Mutating a nanobody against the divalent-cation tolerance protein CutA

A binder for this site on CutA, the divalent-cation tolerance protein of Candidatus Pantoea edessiphila, has to satisfy several kinds of chemistry at once. Helices, strands and loops present acidic and basic side chains alongside aromatic rings, prolines and exposed backbone. Covering the nonpolar parts also strips water from their polar neighbours, which then need new partners.

Target sequence: MSVIIVISTIPKQQADRIAKKLLESRLAACITLIPGVISYYFWDNKLQKTNEFQMLIKSDQINQERLLNLLREIHPYELPELLVIPIQYADEKYNVWLKECLTKIK

Starting nanobody sequence: QVQLVESGGGLVQPGGRLRLSCAASGFKNPPYLNQWYRQSPGTERELVAAIRYSGSYRDYGDSVKGRFTISRDNAKTTVYLEMNSLKPEDTATYYCSAITQRKEYWGRGTQVTVSS

Modelled complex:
């Protein structure tokens, strides 16, 4: 089983509610919210500067598809940042705890 | 120029009903997500309801679930909040908001007061 982190930015007002929904689904073991994030990007050929939160969503590869589907369903942005980082190494005790938090699929 | 204008607020007795409207103008495309928030003095702004442009997704704050309904018209230029079985605890300034791609827009708010 491979541990993953899904990275996704989110507006401040919805961050807490979305994090709780993800946790309650048991498709994520932990959601870390980093406040005070500033994103620069172009949209409609105009430079944008957006204040938002960064989510770090800890889960595993088995639950990846369902987690991403839930994020697409509930995310407040139409084109959300949904990036998956595979984790090279997860410490053994942490990995056991993470598996216990997640939905089991046969 | 993007504008969101709330209307329909006012004074109502407990158990009463109100319908709030949020008229949107200046958007190139309909916003992906429309929301209602409310805030009482000394409290944080809280989610009341949210609806996706497609209409396939609706979300409600726990305190209003079953009593309030969010909807939008076929042209997707006006968003409504149907408020039934109103309680004194629903007294607040109600704000509509819209999210396009990573940008959040807010109206000025409309006051709802539930009092006998």
């Amino acid at each position: 089983m491979s541990v993953i982190i899904v990275i996704s930015t989110i507006p401040k007002q919805q961050a807490d509610r979305i994090a709780k929904k993800l946790l309650e689904s048991r498709l994520a073991a932990c959601i870390t919210l980093i406040p005070g994030v500033i994103s620069y990007y172009f949209w409609d050929n105009k430079l944008q500067k957006t204040n938002e939160f960064q989510m770090l969503i800890k889960s595993d590869q088995i639950n990846q598809e369902r987690l991403l589907n839930l994020l697409r369903e509930i995310h407040p942005y139409e084109l959300p940042e949904l990036l998956v980082i595979p984790i090279q190494y997860a410490d053994e005790k942490y990995n056991v705890w993470l598996k216990e938090c997640l939905t089991k699929i046969k | 120029q993007v504008q969101l204008v709330e209307s329909g607020g006012g004074l109502v007795q407990p158990g009463g009903r109100l319908r709030l409207s949020c008229a949107a103008s200046g958007f190139k495309n309909p916003p992906y997500l429309n929301q209602w928030y409310r805030q009482s003095p000394g409290t944080e702004r809280e989610l009341v309801a949210a609806i996706r442009y497609s209409g396939s997704y609706r979300d409600y704050g726990d305190s209003v679930k079953g009593r309030f309904t969010i909807s939008r018209d076929n042209a997707k230029t006006t968003v409504y909040l149907e408020m039934n079985s109103l309680k004194p605890e629903d007294t607040a300034t109600y704000y509509c908001s819209a999210i396009t791609q990573r940008k959040e827009y807010w109206g000025r708010g409309t006051q709802v007061t539930v009092s006998s």

Nothing was measured: all structures and effects on binding were predicted by a model. Numbering is sequential along each chain and follows no antibody scheme. A script chose the mutations, always in the nanobody, and each variant was built on the best design so far and compared with it.

The first variant combined p.Leu33Tyr in CDR1 with p.Gln101Gly and p.Lys103Gln in CDR3. Leu33 had rested on target Pro76, Gln101 had lain against target Trp43, and Lys103 had hydrogen-bonded to target Gln48. The variant was predicted to outperform the starting design, and all three mutations were kept. Tyr33 stayed on the proline, Gly101 largely let go of the tryptophan, and Gln103 hydrogen-bonded to target Thr50 and the backbone of target Lys49. An amide may suit this strand because it both donates and accepts hydrogen bonds, though its contribution was not isolated.

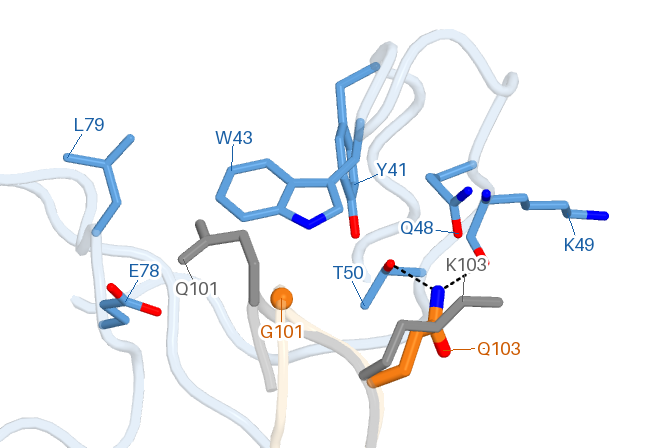
The mutations p.Lys103Gln and p.Gln101Gly near target Trp43, Gln48, Lys49 and Thr50, with old side chains gray, new ones orange and target residues blue. In every panel, a dashed line is a polar contact in that particular model; the description keeps to bonds found in a majority of the models.

Next came p.Tyr32Ile, p.Tyr33Trp and p.Ile99Val, all facing one target loop. Tyr32 had covered target Pro76, Tyr77 and Glu78, with Tyr33 also on that proline and CDR3's Ile99 on that tyrosine. Predicted binding dropped sharply. The nanobody could not be placed reliably, so there were no new contacts to interpret; reshaping so much of the packing at once may have spoiled the fit.

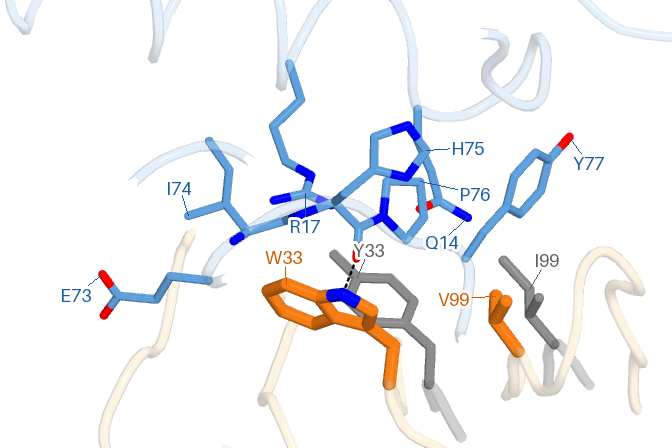
The mutations p.Tyr33Trp and p.Ile99Val beside target Pro76 and Tyr77.

Another variant carried p.Tyr57Arg in CDR2 with p.Ile99Leu and p.Gly101Pro. Tyr57 had packed against target Ile74 and Ile99 against target Tyr77, while Gly101 had grazed target Trp43 and Tyr77. The nanobody was now expected to bind far less readily. Again no trustworthy arrangement emerged. Lost packing or a proline-constrained CDR3 could have been responsible.

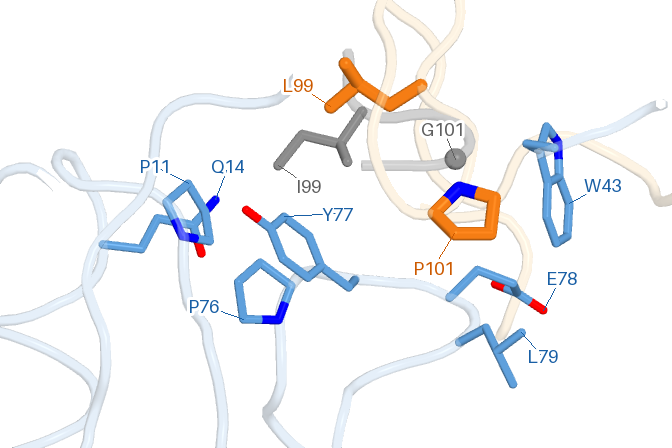
The mutations p.Gly101Pro and p.Ile99Leu near target Trp43, Pro76 and Tyr77.

The mutations p.Gln35Asn, p.Tyr57Phe and p.Asp59Gly faced the target's helices. Gln35 had packed and hydrogen-bonded with target Gln14, Tyr57 had touched target Ile74, and Asp59 had formed salt bridges with target Arg17 and Lys21. In silico, affinity fell steeply. Asn35 kept the hydrogen bond, but Phe57 only brushed target Arg17 and Gly59 made no lasting contact. Hydrogen bonds from the binder's Tyr60 backbone to target Arg17 and from binder Glu104 to target Gln14 also went. Removing the acid from a basic patch probably contributed.

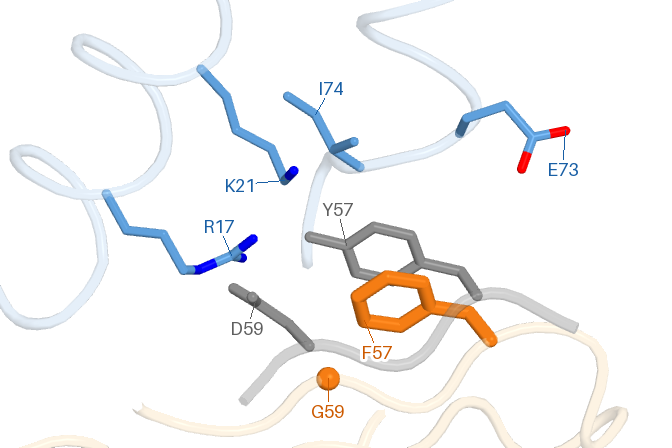
The mutations p.Tyr57Phe and p.Asp59Gly with target Arg17, Lys21, Glu73 and Ile74.

On its own, p.Tyr57Asp replaced the ring that had leaned on target Ile74. This variant was predicted to underperform the best design so far. Asp57 found no steady partner and binder Tyr60 lost its bond to target Arg17, although binder Tyr33 and Arg52 gained hydrogen bonds. A short carboxylate was presumably a poor cover for a nonpolar side chain, especially near the acidic target Glu73.

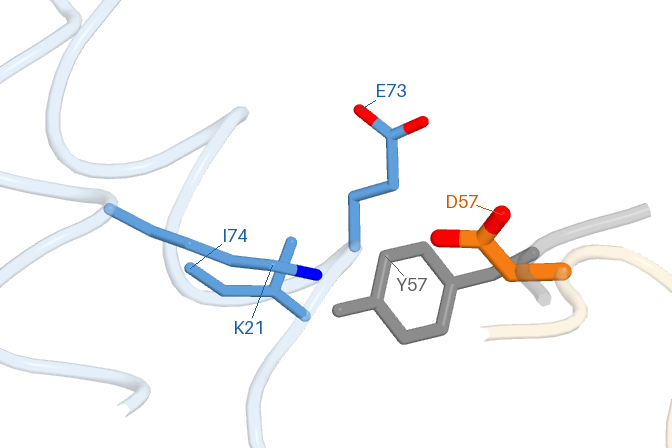
The mutation p.Tyr57Asp with target Lys21, Glu73 and Ile74.

The pair p.Tyr33Phe and p.Asp59Arg altered the ring on target Pro76 and the acid between target Arg17 and Lys21. Computed binding dropped heavily. Phe33 still sat on the proline, whereas Arg59 pressed its positive charge against target Arg17, and binder Tyr60 and Gln103 lost hydrogen bonds. Repulsion seemed the likeliest cause, though the missing hydroxyl was not tested separately.

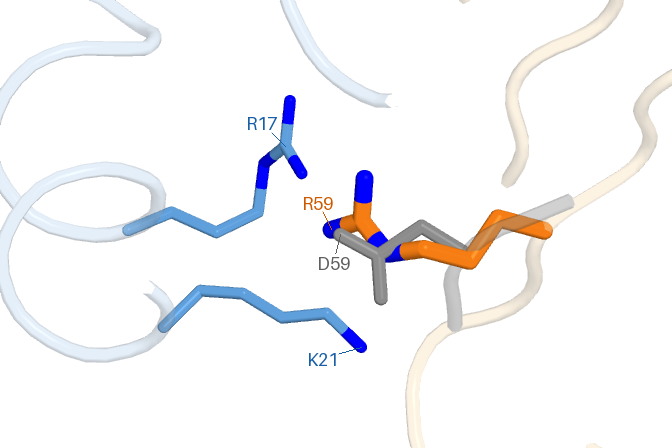
The mutation p.Asp59Arg facing target Arg17 and Lys21.

The mutations p.Tyr53Arg in CDR2 and p.Thr100Tyr in CDR3 changed residues that had made no steady contact with CutA. The nanobody was now predicted to bind more readily, and both were carried forward. Arg53 formed a salt bridge with target Glu78, while Tyr100 just reached target Asp44. The new charge pair offered the more obvious explanation, but either mutation could have helped.

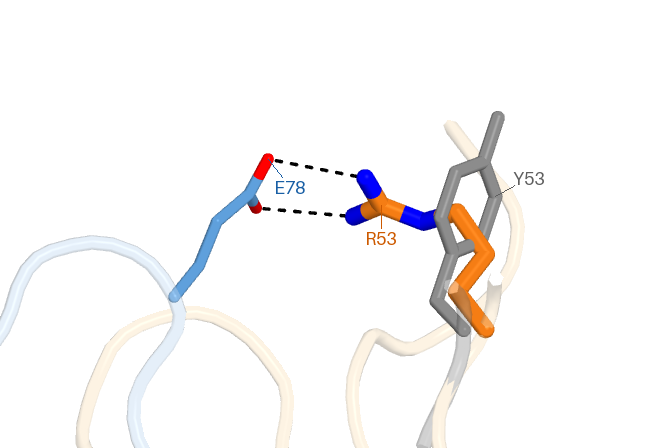
The mutation p.Tyr53Arg beside target Glu78.

Then p.Tyr57Pro was paired with p.Gln103Tyr. Tyr57 had lain on target Ile74, and Gln103 had hydrogen-bonded to target Gln48, Thr50 and the Lys49 backbone. In silico, the pair lowered affinity. Pro57 made only a glancing contact with target Glu73, and Tyr103 skimmed the strand without bonding to it. Contacts gained elsewhere, including binder Lys28 against target Asp44, apparently did not compensate.

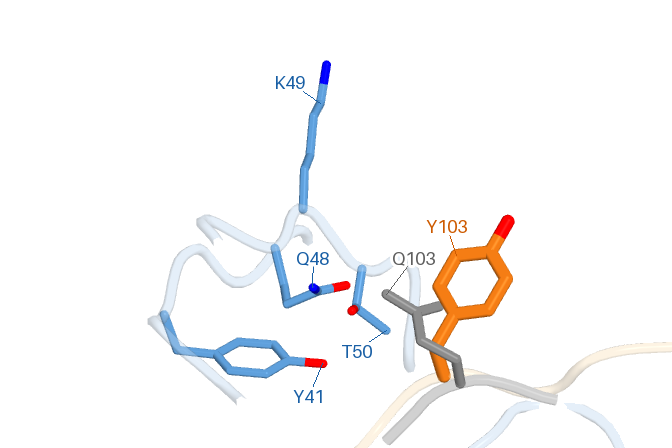
The mutation p.Gln103Tyr with target Tyr41, Gln48, Lys49 and Thr50.

A further variant combined p.Asp59Gly, p.Gly101Gln and p.Gln103Leu. Asp59 had paired with target Arg17 and Lys21, Gly101 had sat loosely by target Trp43, and Gln103 had bonded along target Gln48 to Thr50. It was predicted to fall far short of the best design so far. Gln101 packed and hydrogen-bonded with target Trp43, and its backbone bonded to target Tyr41, but Gly59 and Leu103 kept none of their predecessors' polar contacts. Those losses probably outweighed the gain.

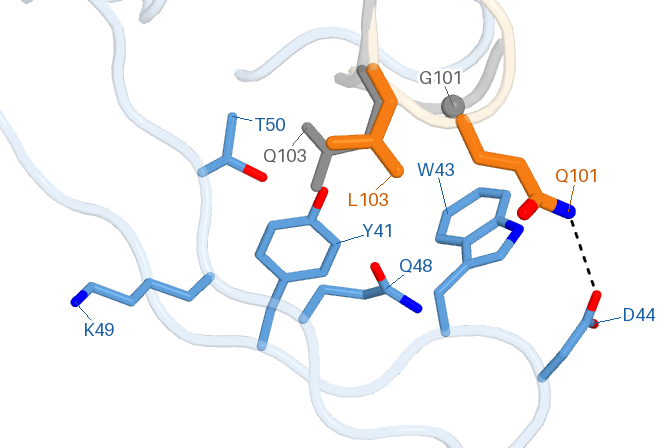
The mutations p.Gln103Leu and p.Gly101Gln with target Tyr41, Trp43, Gln48 and Thr50.

With p.Tyr57Asn and p.Gln103Trp, the ring on target Ile74 became an amide and the amide on target Gln48 to Thr50 became a ring. Modelled binding dropped markedly. Asn57 bonded to the backbone of target Glu73, Trp103 lay on target Lys49, and binder Tyr37 and Tyr60 lost hydrogen bonds. Both mutated positions still touched CutA, but seemingly with less suitable chemistry.

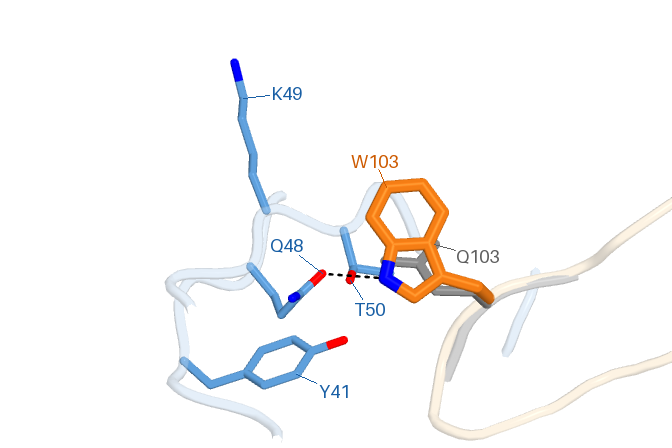
The mutation p.Gln103Trp alongside target Gln48, Lys49 and Thr50.

The next pair was p.Pro30Leu and p.Gln103Asn. Pro30, in CDR1, had no stable partner, while Gln103 had bonded to target Gln48, Lys49 and Thr50. The nanobody was expected to bind about as before, and the pair was not kept. Leu30 stayed unengaged. Asn103 retained the bonds to target Gln48 and Thr50 but missed the Lys49 backbone, and binder Arg102 lost its bond to target Thr9. The shorter amide appeared to do most of the same job.

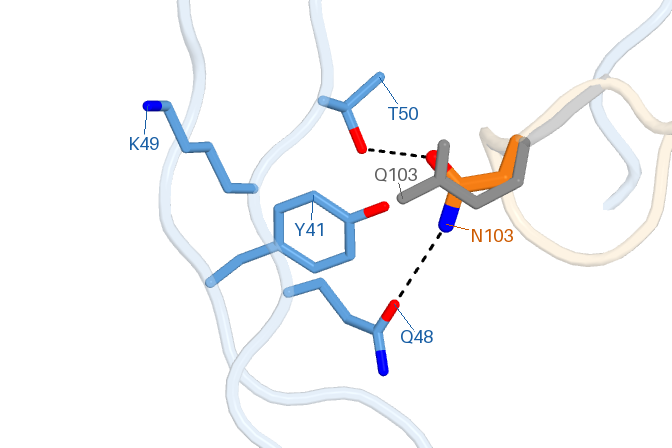
The mutation p.Gln103Asn near target Gln48, Lys49 and Thr50.

The single mutation p.Arg52Lys changed a CDR2 residue that had rested on target Glu73 and bonded to the backbone of target Arg72 and Glu73. In silico, it raised affinity, and it joined the best design so far. Lys52 kept those bonds and also reached the backbone of target His75, while binder Ile99 gained packing against target Pro11. The compact ammonium group probably fitted the carbonyls at this helix end better than a broad, flat guanidinium.

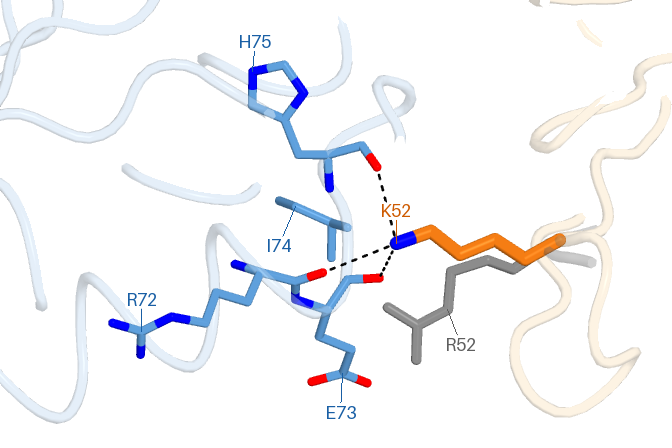
The mutation p.Arg52Lys with target Arg72, Glu73, Ile74 and His75.

In CDR3, p.Gly101His and p.Glu104Ser came together. Gly101 had lightly touched target Trp43 and Tyr77, and Glu104 had hydrogen-bonded to target Gln14. The variant was predicted to perform like the best design so far, which stayed unchanged. His101 packed against target Trp43, Ser104 merely grazed target Pro11, and binder Arg102 lost its bond to target Thr9. Gains and losses may have cancelled, or all may have been small.

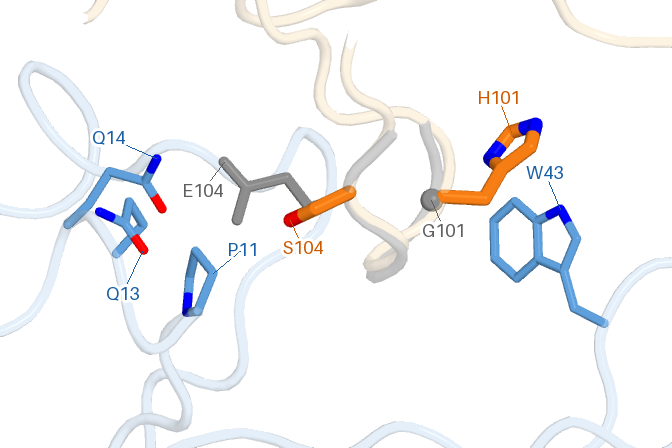
The mutations p.Gly101His and p.Glu104Ser with target Pro11, Gln14 and Trp43.

The mutations p.Tyr32Val and p.Glu104Lys replaced the ring spanning target Pro76 to Glu78 and the acid bonded to target Gln14. Predicted binding dropped steeply. Val32 reached only target Glu78, Lys104 lay against target Gln13, and binder Arg53 lost its salt bridge. Since the previous variant had tolerated losing Glu104, the missing ring was a likely cause, although the added positive charge could also have hurt.

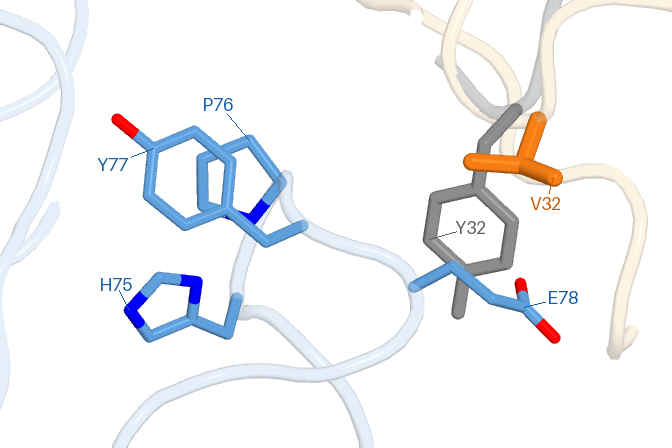
The mutation p.Tyr32Val beside target Pro76, Tyr77 and Glu78.

Another variant joined p.Tyr32Thr to p.Arg102Glu. Tyr32 had covered the same loop, while Arg102 in CDR3 had packed against target Tyr41 and Tyr77, hydrogen-bonded to target Thr9 and Ser39, and formed a salt bridge with target Glu52. The nanobody was now expected to bind less readily. Thr32 touched only target Glu78. Glu102 still met both tyrosines but brought a negative charge close to target Glu52, so repulsion plausibly added to the lost loop packing.

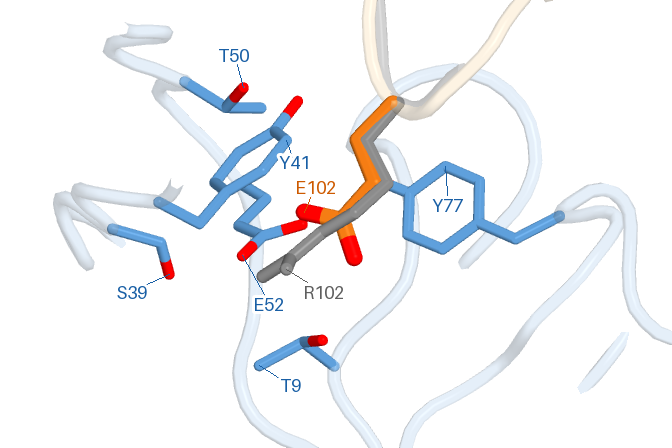
The mutation p.Arg102Glu among target Thr9, Ser39, Tyr41, Glu52 and Tyr77.

The pair p.Tyr33Ser and p.Arg102Lys altered the ring on target Pro76 and the cation paired with target Glu52. In silico, affinity declined. Ser33 still touched the proline and bonded to its backbone, and Lys102 kept the salt bridge and aromatic packing but not the bond to target Ser39. Binder Gln35 and Tyr37 lost contacts with target Gln14. Charge alone may not replace arginine's wider hydrogen bonding, or the small serine may have loosened its neighbours.

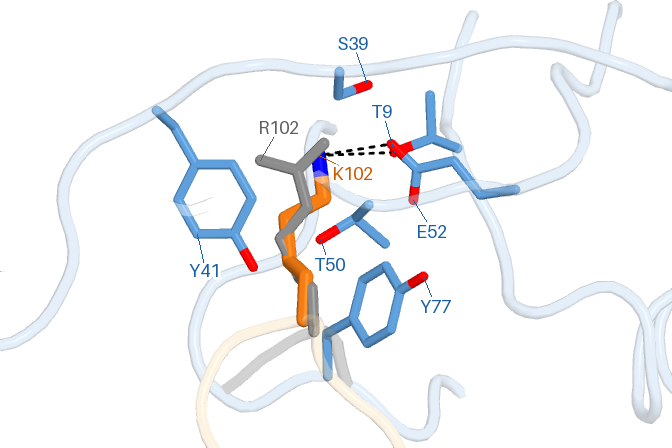
The mutation p.Arg102Lys with target Thr9, Ser39, Tyr41 and Glu52.

Next were p.Tyr32His, p.Tyr57Ser and p.Tyr100Arg. Tyr32 had spanned target Pro76 to Glu78, Tyr57 had covered target Glu73 and Ile74, and Tyr100 had brushed target Asp44. The variant was predicted to underperform the best design so far by a wide margin. Arg100 gained a salt bridge with target Asp44, but His32 held only target Glu78 and Ser57 scarcely reached target Glu73. The added charge pair apparently could not repay the lost packing.

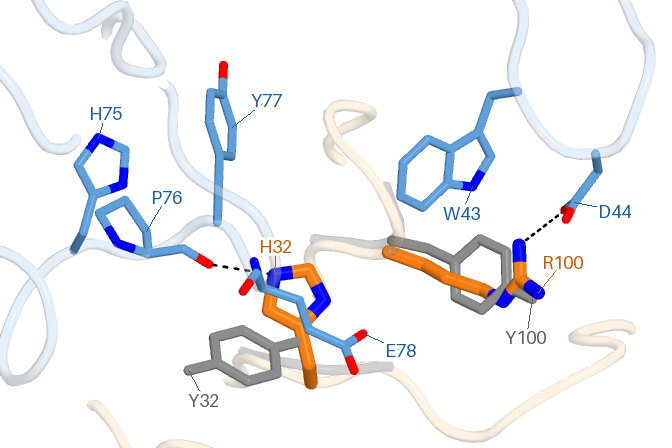
The mutations p.Tyr32His and p.Tyr100Arg with target Asp44, Pro76, Tyr77 and Glu78.

The mutations p.Ile99Pro and p.Gly101Leu both lay in CDR3. Ile99 had nestled against target Pro11, Pro76 and Tyr77, and Gly101 had skimmed target Trp43 and Tyr77. Computed binding dropped sharply. Pro99 lost only target Pro11, while Leu101 gained packing on target Trp43 and a backbone bond to target Tyr41. These contacts did not explain so large a drop; strain in the loop was one possibility.

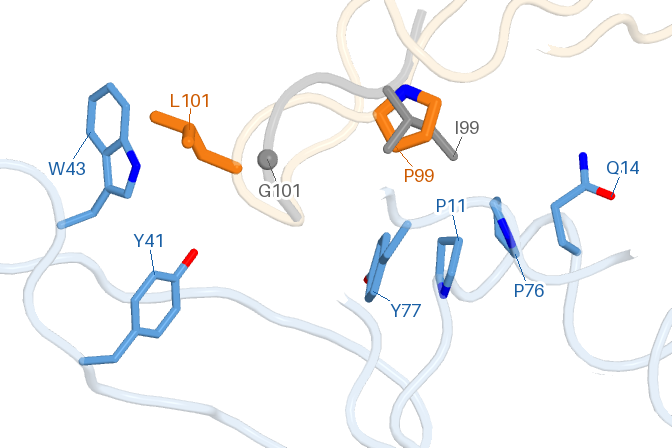
The mutations p.Ile99Pro and p.Gly101Leu with target Pro11, Trp43, Pro76 and Tyr77.

A variant with p.Tyr33Ser, p.Tyr57Asp and p.Arg102Tyr changed, respectively, the ring on target Pro76, the ring on target Glu73 and Ile74, and the partner of target Glu52. The nanobody was predicted to bind less readily. Ser33 bonded to the proline's backbone, and Asp57 hardly met CutA. Tyr102 packed among target Tyr41, Trp43, Tyr77 and Leu79 and made new hydrogen bonds, but no salt bridge. Because p.Tyr57Asp had been unfavorable alone, the new tyrosine's own effect remained unclear.

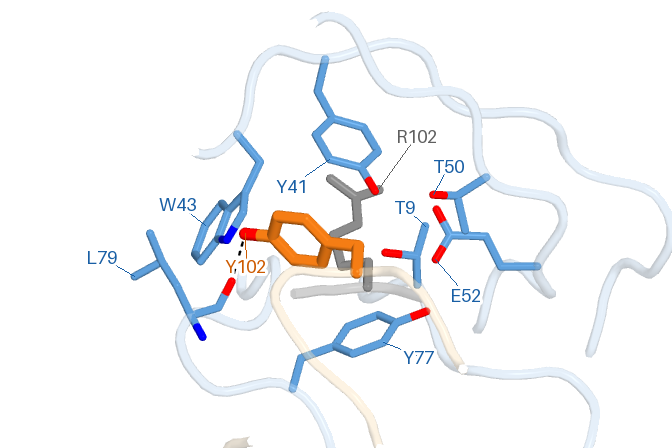
The mutation p.Arg102Tyr among target Tyr41, Trp43, Glu52, Tyr77 and Leu79.

The best design overall carried p.Leu33Tyr, p.Arg52Lys, p.Tyr53Arg, p.Thr100Tyr, p.Gln101Gly and p.Lys103Gln. It was predicted to bind far better than the starting nanobody, and its interface was modelled with confidence.

Final sequence: QVQLVESGGGLVQPGGRLRLSCAASGFKNPPYYNQWYRQSPGTERELVAAIKRSGSYRDYGDSVKGRFTISRDNAKTTVYLEMNSLKPEDTATYYCSAIYGRQEYWGRGTQVTVSS

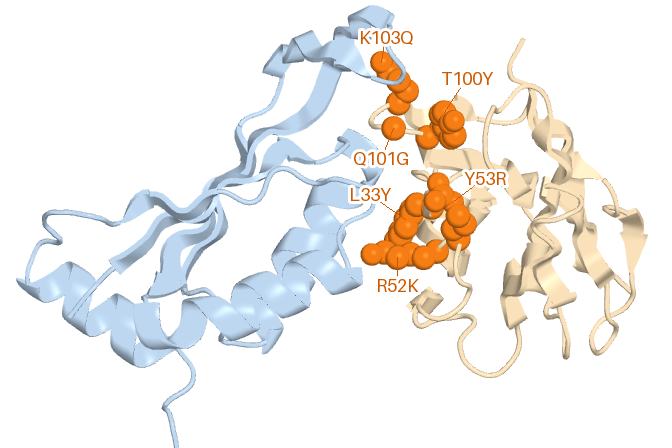
The whole final complex, with CutA pale blue, the nanobody pale orange and the side chains that differ from the start as orange spheres.

Taken together, the predictions favored a binder that covered the target's Pro76 to Glu78 loop with tyrosines at 32 and 33 and isoleucine at 99, and target Ile74 with tyrosine at 57. Around that packing they favored complementary charges: binder Asp59 for target Arg17 and Lys21, binder Arg53 for target Glu78, and binder Arg102 for target Glu52 and its polar and aromatic neighbours. Lysine at 52 suited the target's backbone carbonyls, and an amide at 103 suited the strand around target Thr50. Binder Gln35, Tyr37, Leu47, Tyr60 and Trp106 lined the helix bearing target Gln13, Gln14 and Arg17.

The predictions disfavored variants that shrank the binder's rings at 32 or 57, removed or reversed the charge at 59, replaced Ile99 or Arg102, or put a hydrophobic or aromatic side chain at 103. Extra contacts from positions 100 and 101 never made up for such changes. Only positions 52 and 57 were mutated alone, so the other preferences remained inferences from combined mutations.